# Minibinder substitutions against an Hpt domain-containing protein

The target was an Hpt domain-containing protein from the Telluria group.

Target sequence: MNASALSEFERLLGDETSPWFEYNLEMASESLSAFVSEDWRGLQSKVLSFSACVQERCAEAVGDFGSNDGVAALTTLLASSPYLDVAAIAASQLDDMEIELPLSLRGKLQQLLDQLMARHSTRAEDVQRLISHLC

Starting minibinder: SRERKLRKAFNRFWDVYSKYFKKRGEPPPYSEEEAFKKVEEAENLPEALKEIVREVKDEQVKREMFAIFKKAFPEDFEGYTVEELVSNN

All structures and outcomes here were computed rather than measured, with each effect judged by comparing predicted interfaces.

## Helix 4 and the target's Phe21 to Glu26 stretch

A67S, in the binder's helix 4, left the ranking about where it was. Neither alanine nor serine made steady contact with the target, so the added hydroxyl had no evident partner. The starting design remained the incumbent.

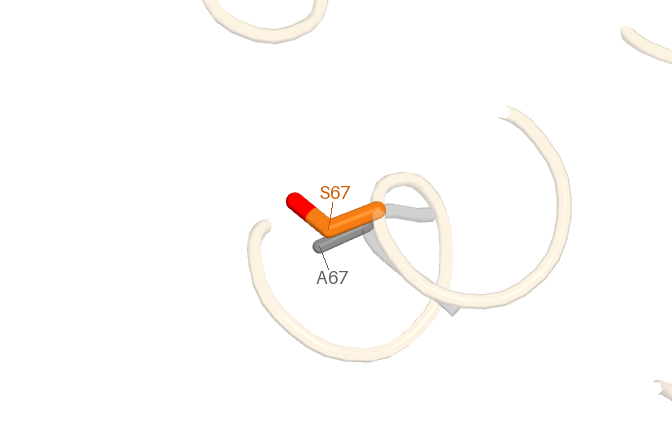
Close-up of A67S, with the old side chain gray and the new one orange; target residues, blue in other close-ups, are too distant to be drawn. These views use one predicted model apiece and draw its polar contacts as dashes; some don't hold up in repeat predictions, and the text doesn't count them.

E64V, in the same helix, ranked lower. The binder's Glu64 had rested against the target's Phe21 and hydrogen-bonded to the backbone of Glu22, despite lying near that residue's like charge. Valine kept only the Phe21 contact. Removing the repulsion apparently did not make up for a side chain that offered no polar interaction.

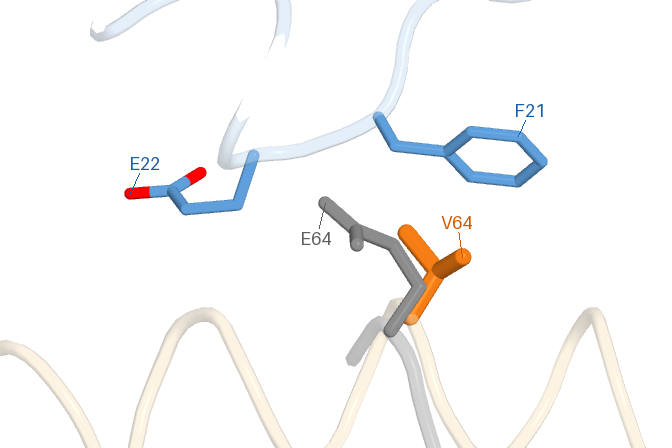
E64V with the target's Phe21 and Glu22.

The predicted effect of K71Y was negative. Lys71, also in the binder's helix 4, had formed salt bridges with the target's Glu22 and Glu26, whereas tyrosine only grazed them. A neutral ring was probably a poor substitute for a flexible cation beside these carboxylates.

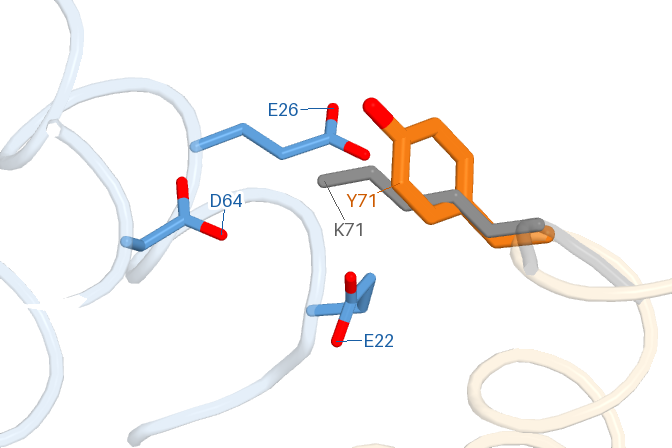
K71Y with the target's Glu22, Glu26 and Asp64.

K71H was predicted to bind more weakly. Histidine lay against the target's Glu22 and Glu26 and hydrogen-bonded to Glu26, but formed no salt bridge. Elsewhere, the binder's Glu33 and Phe36 lost their packing against the target's His120 and Thr122, respectively. Together with tyrosine, the largely neutral histidine suggested that this site needed a positive charge.

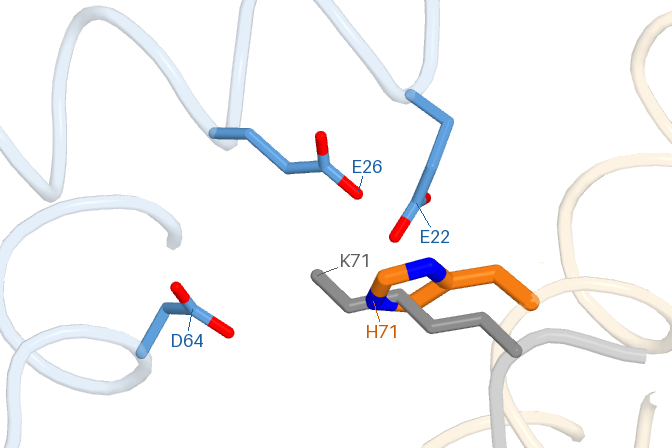
K71H with the target's Glu22, Glu26 and Asp64.

## Helix 1 and the target's Arg123 and Asp96

N11D, in the binder's helix 1, was predicted to impair binding. Asn11 had packed against the target's Arg123. Aspartate kept that contact and added a salt bridge to Arg123 and a hydrogen bond to Thr122, while the binder's Arg4 gained a salt bridge to the target's Asp96. However, the new carboxylate also sat near the target's Asp126, and that repulsion may have outweighed the gains.

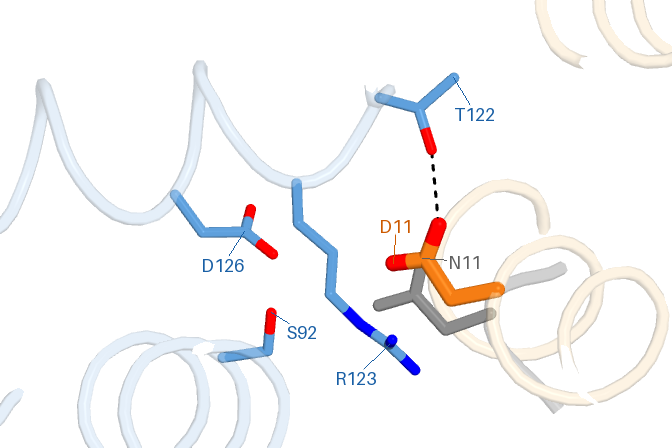
N11D with the target's Ser92, Thr122, Arg123 and Asp126.

K8L ranked below the incumbent. Lys8, in the binder's helix 1, had both packed against the target's Asp96 and paired with its charge; leucine preserved only the packing. The binder also lost Arg4's hydrogen bond to the Asp95 backbone, Glu33's contact with His120 and Lys71's salt bridge to Glu26. A hydrocarbon side chain seemed insufficient against this acidic part of the target.

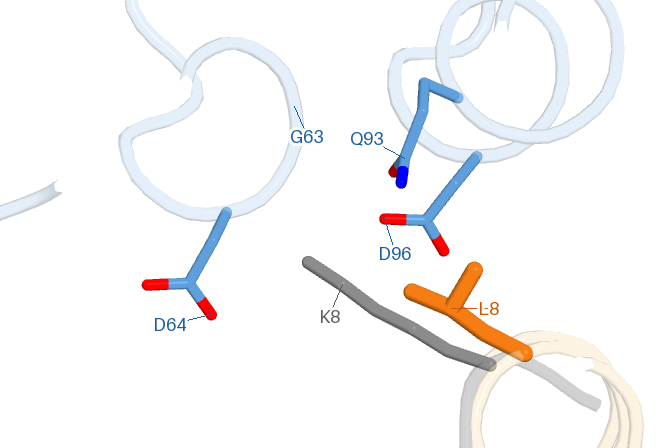
K8L with the target's Gly63, Asp64, Gln93 and Asp96.

For R4F, near the start of helix 1, the prediction was weaker binding. The binder's Arg4 had formed a salt bridge with the target's Asp95 and a hydrogen bond to its backbone, although it lay near the positive Arg129. Phenylalanine simply leaned on Asp96, and the binder's Arg7 lost its hydrogen bond to the target's Thr122 backbone. Giving up the charge pair likely cost more than relieving the repulsion returned.

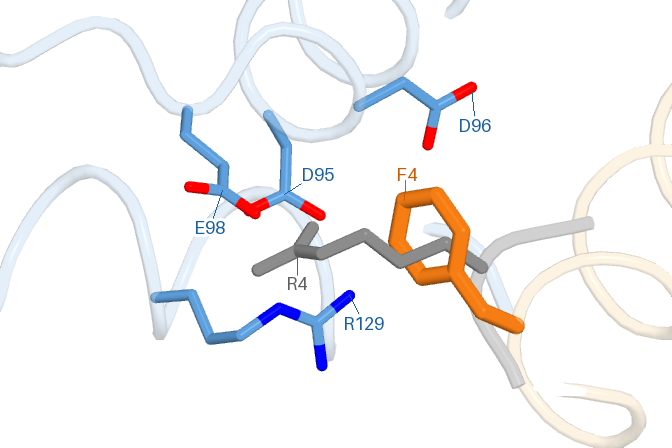
R4F with the target's Asp95, Asp96, Glu98 and Arg129.

R4Y also ranked lower. Tyrosine packed against the target's Asp96 and hydrogen-bonded to both its side chain and its backbone, replacing arginine's interactions with Asp95. Since both the polar and the nonpolar ring fell short, positive charge was probably what suited this position.

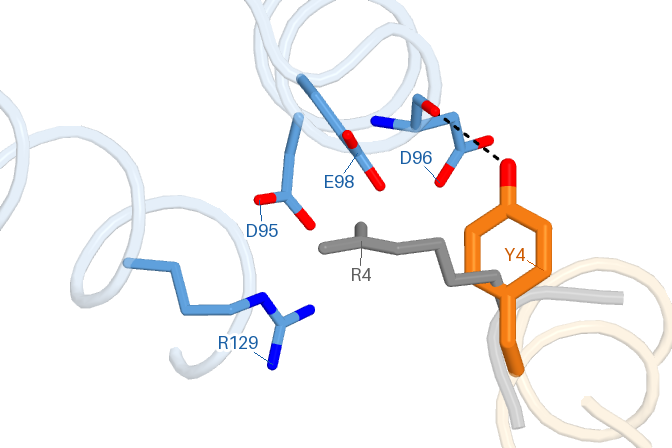
R4Y with the target's Asp95, Asp96, Glu98 and Arg129.

## Contacts across helices 4, 2 and 1

E64K made little predicted difference and was not carried forward. Lysine hydrogen-bonded to the backbone of the target's Trp20 in place of glutamate's contacts with Phe21 and Glu22. The binder's Ala67 now touched Glu22, but Lys71 lost its salt bridge to that residue, Arg12 left the target's Leu25, and Arg7 lost its bond to the Thr122 backbone. These losses may have offset the new contacts and the removal of a like-charge pair.

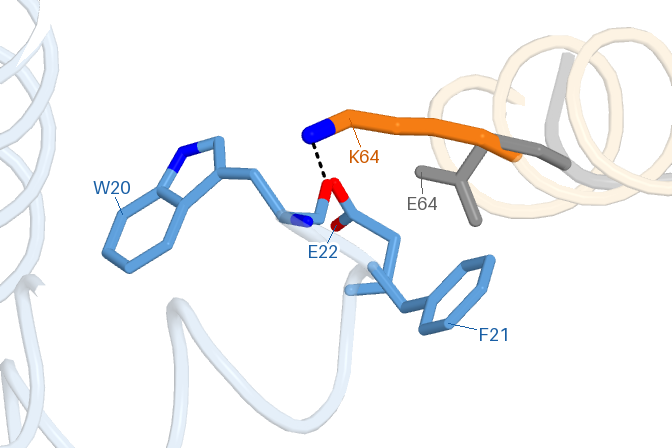
E64K with the target's Trp20, Phe21 and Glu22.

E32R, in the binder's helix 2, had a negative predicted effect. Glu32 had nestled against the target's Ser121 and Thr122, hydrogen-bonding to both the backbone and the side chain of Thr122. The arginine variant could not be placed reliably on the target, so its contacts were unknown. Plausibly, a longer side chain that donates hydrogen bonds could not take over from a carboxylate that accepts them.

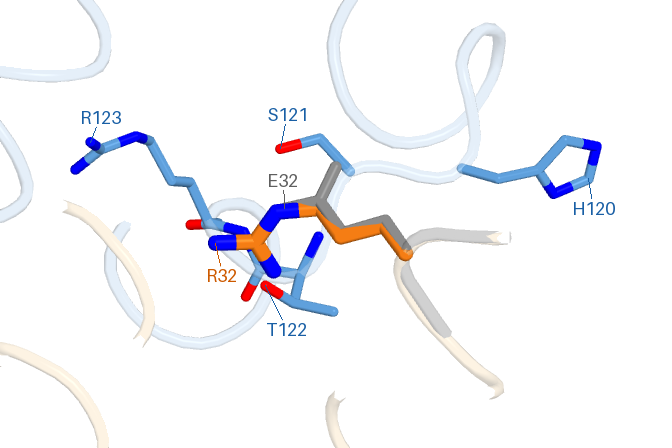
E32R, superimposed on the incumbent's pose, with the target's His120, Ser121, Thr122 and Arg123.

K8E ranked far lower. This variant also lacked a dependable binding pose, but the substitution put a negative charge where the binder's Lys8 had paired with the target's Asp96. Turning attraction into repulsion would explain why the drop was larger than with leucine, which merely removed the charge.

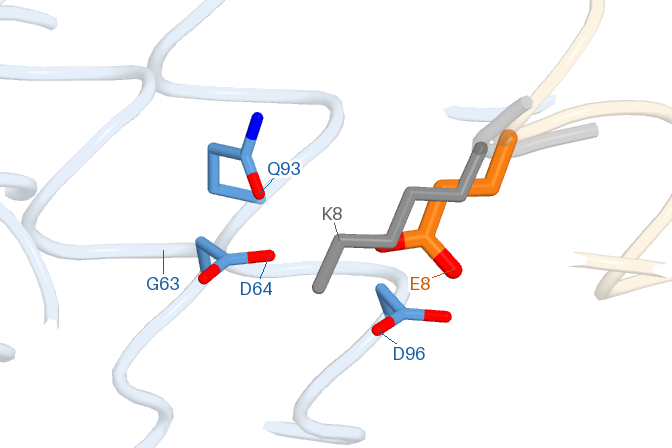
K8E with the target's Gly63, Asp64, Gln93 and Asp96.

K19Y was predicted to weaken binding. Farther along the binder's helix 1, Lys19 had reached the target's Glu56 through a salt bridge. Tyrosine made no lasting contact with the target, so the likely cost was a charge pair lost with nothing in exchange.

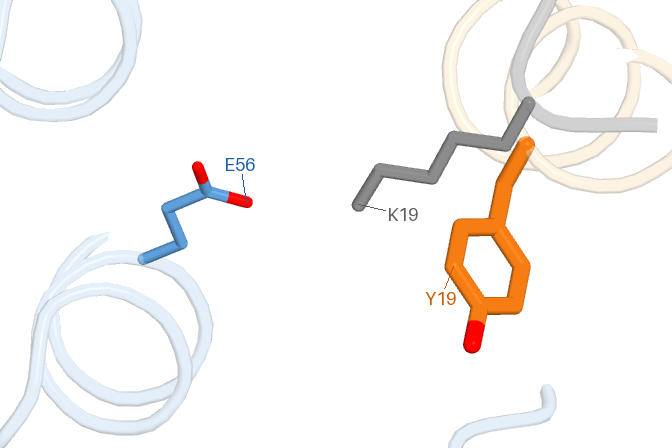
K19Y with the target's Glu56.

## The target's Phe21, Glu56 and Glu60

Q60I, in the binder's helix 4, ranked about level with the incumbent. Gln60 had only brushed the target's Phe21, while isoleucine packed against it. A hydrophobic side chain is a natural partner for an aromatic ring, but the closer contact brought no evident benefit, and glutamine stayed.

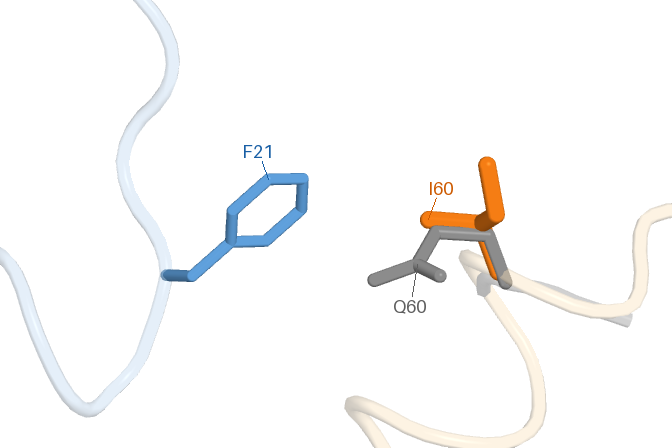
Q60I with the target's Phe21.

With E64R, predicted binding was weaker. Arginine lay against the target's Trp20 and Phe21, hydrogen-bonded to the Trp20 backbone and formed salt bridges with Glu22 and Glu60, and the binder's Ala67 came into contact with Glu22. Glutamate's bond to the Glu22 backbone was gone, but lysine had lost that too without penalty. These favorable-looking contacts did not explain the result.

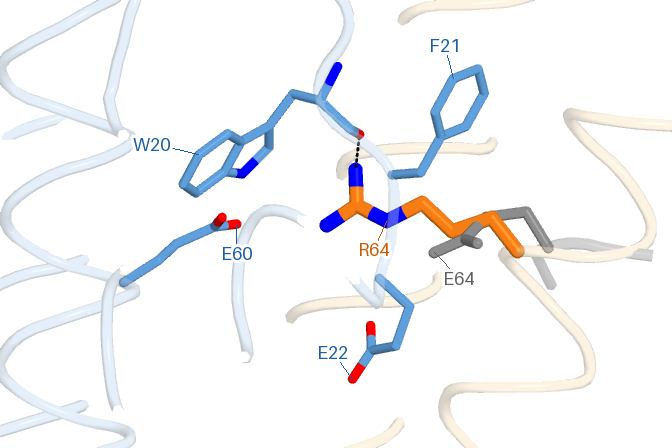
E64R with the target's Trp20, Phe21, Glu22 and Glu60.

D15Y had an essentially neutral predicted effect. Asp15, in the binder's helix 1, had sat near the like charges of the target's Glu56 and Glu60. Tyrosine removed that mismatch, hydrogen-bonded to Glu56 and packed against Glu56 and Ile89. Why this brought no gain was unclear, and the starting design was still the incumbent.

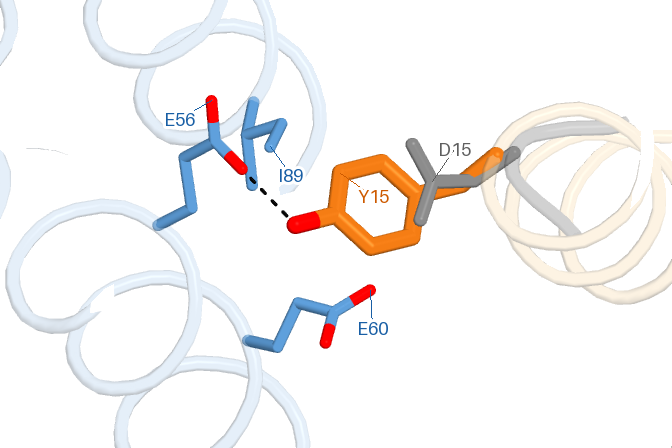
D15Y with the target's Glu56, Glu60 and Ile89.

E64D ranked far higher and became the incumbent. Aspartate retained the packing against the target's Phe21 and the hydrogen bond to the Glu22 backbone, and it now packed against Glu22 as well, without the close like-charge contact. The binder's Arg7 lost its bond to the target's Thr122 backbone. Being one methylene shorter probably let the carboxylate accept the backbone hydrogen bond while staying clear of Glu22's charge. This combination, which glutamate, valine, lysine and arginine had all lacked, may account for the gain.

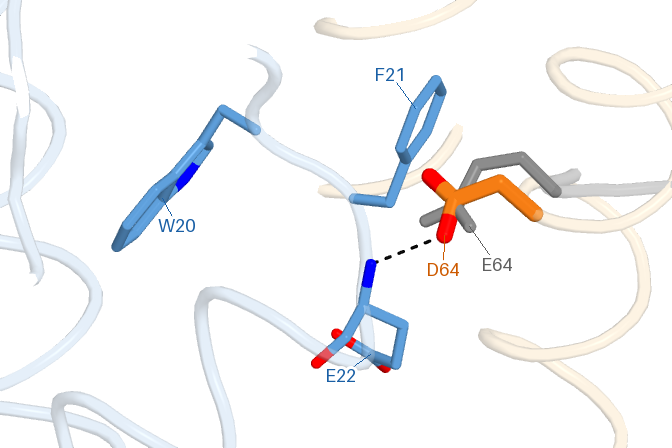
E64D with the target's Trp20, Phe21 and Glu22.

## The middle of helix 1 and the target's Arg123 and Asp126

N11M, made on the E64D background, left predicted binding about the same and was not kept. In this incumbent, the binder's Asn11 packed against the target's Arg123 and also hydrogen-bonded to Asp126. Methionine gave up the hydrogen bond and spread across Thr122, Arg123 and Asp126. The binder's Arg7 picked up packing with Glu125, a salt bridge to Asp126 and a hydrogen bond to the Thr122 backbone. The added contacts may have roughly balanced the lost one.

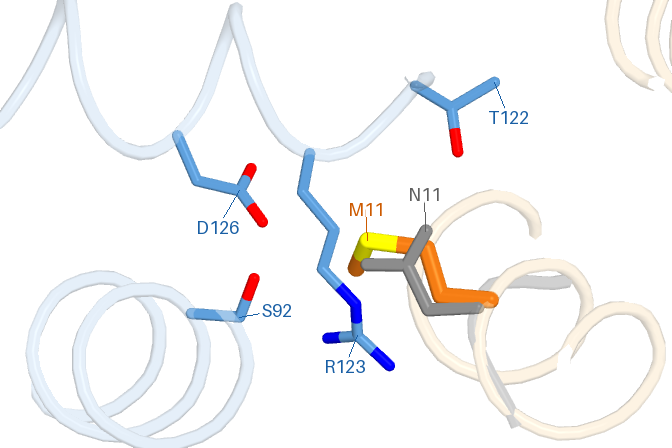
N11M with the target's Ser92, Thr122, Arg123 and Asp126.

N11Q was predicted to bind more tightly, and the new incumbent carried E64D+N11Q. Glutamine made the same contacts as asparagine with the target's Arg123 and Asp126, and the differences lay elsewhere. The binder's Asp15 gained a salt bridge to Arg123, while Arg4 moved its salt bridge from the target's Asp95 to Asp96, leaving the Asp95 backbone and the vicinity of Arg129. The longer amide may have let helix 1 settle more favorably while keeping the Asp126 hydrogen bond, which neither aspartate nor methionine had made.

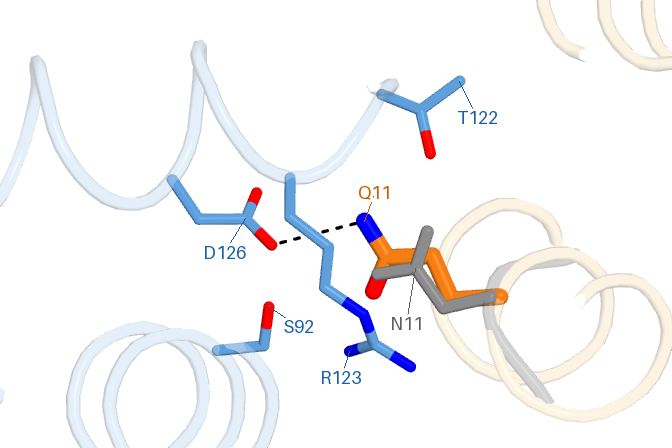
N11Q with the target's Ser92, Thr122, Arg123 and Asp126.

D15N did not appreciably shift the ranking, so the incumbent stood. The binder's Asp15 had been repelled by the target's Glu60 but attracted by Arg123. Asparagine lost both effects and only skimmed Glu56 and Glu60, while the binder's Arg4 regained its hydrogen bond to the Asp95 backbone and Gln11 gained one to Thr122. The changes appeared to cancel, consistent with the tolerance this position had shown for tyrosine.

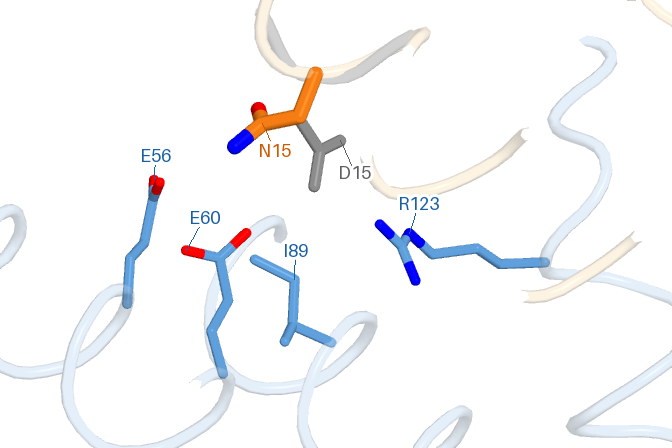
D15N with the target's Glu56, Glu60, Ile89 and Arg123.

## The whole interface

The best design overall was E64D+N11Q, which ranked far higher than the starting design and had a confidently predicted interface.

Final minibinder: SRERKLRKAFQRFWDVYSKYFKKRGEPPPYSEEEAFKKVEEAENLPEALKEIVREVKDEQVKRDMFAIFKKAFPEDFEGYTVEELVSNN

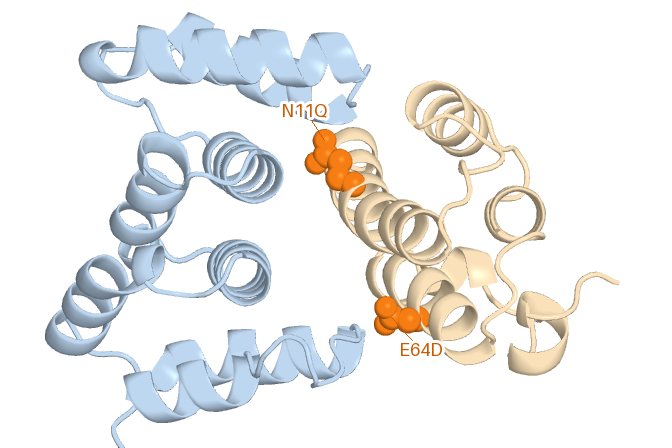
The final complex, with the target pale blue, the binder pale orange and the side chains changed by E64D+N11Q as orange spheres.

The predictions favored a binder that met this target's acidic surface with long, positive side chains. In the final model, the binder's Arg4 paired with the target's Asp96 and Glu98, Lys8 with Asp96, Lys19 with Glu56, and Lys71 with Glu22, Glu26 and Asp64. Every substitution tried at these positions ranked lower, even those that formed new hydrogen bonds. The binder's Arg7 and Arg12 also formed salt bridges, Arg7 with the target's Glu125 and Arg12 with Glu22 and Glu60, but neither was varied.

Where the target offered backbone hydrogen bonds, the predictions favored carboxylates: Glu32 of the binder against Thr122, and the short Asp64 against Phe21 and Glu22. At binder position 11 they preferred glutamine, a neutral amide able to lie against the target's Arg123 and hydrogen-bond to Asp126. Binder positions 15, 60 and 67 tolerated the substitutions tried without gaining from them.

The choices to avoid, by these predictions, were uncharged replacements for the cations at binder positions 4, 8, 19 and 71, aspartate at 11, arginine at 32, valine or arginine at 64, and above all a negative charge at position 8, facing the target's Asp96.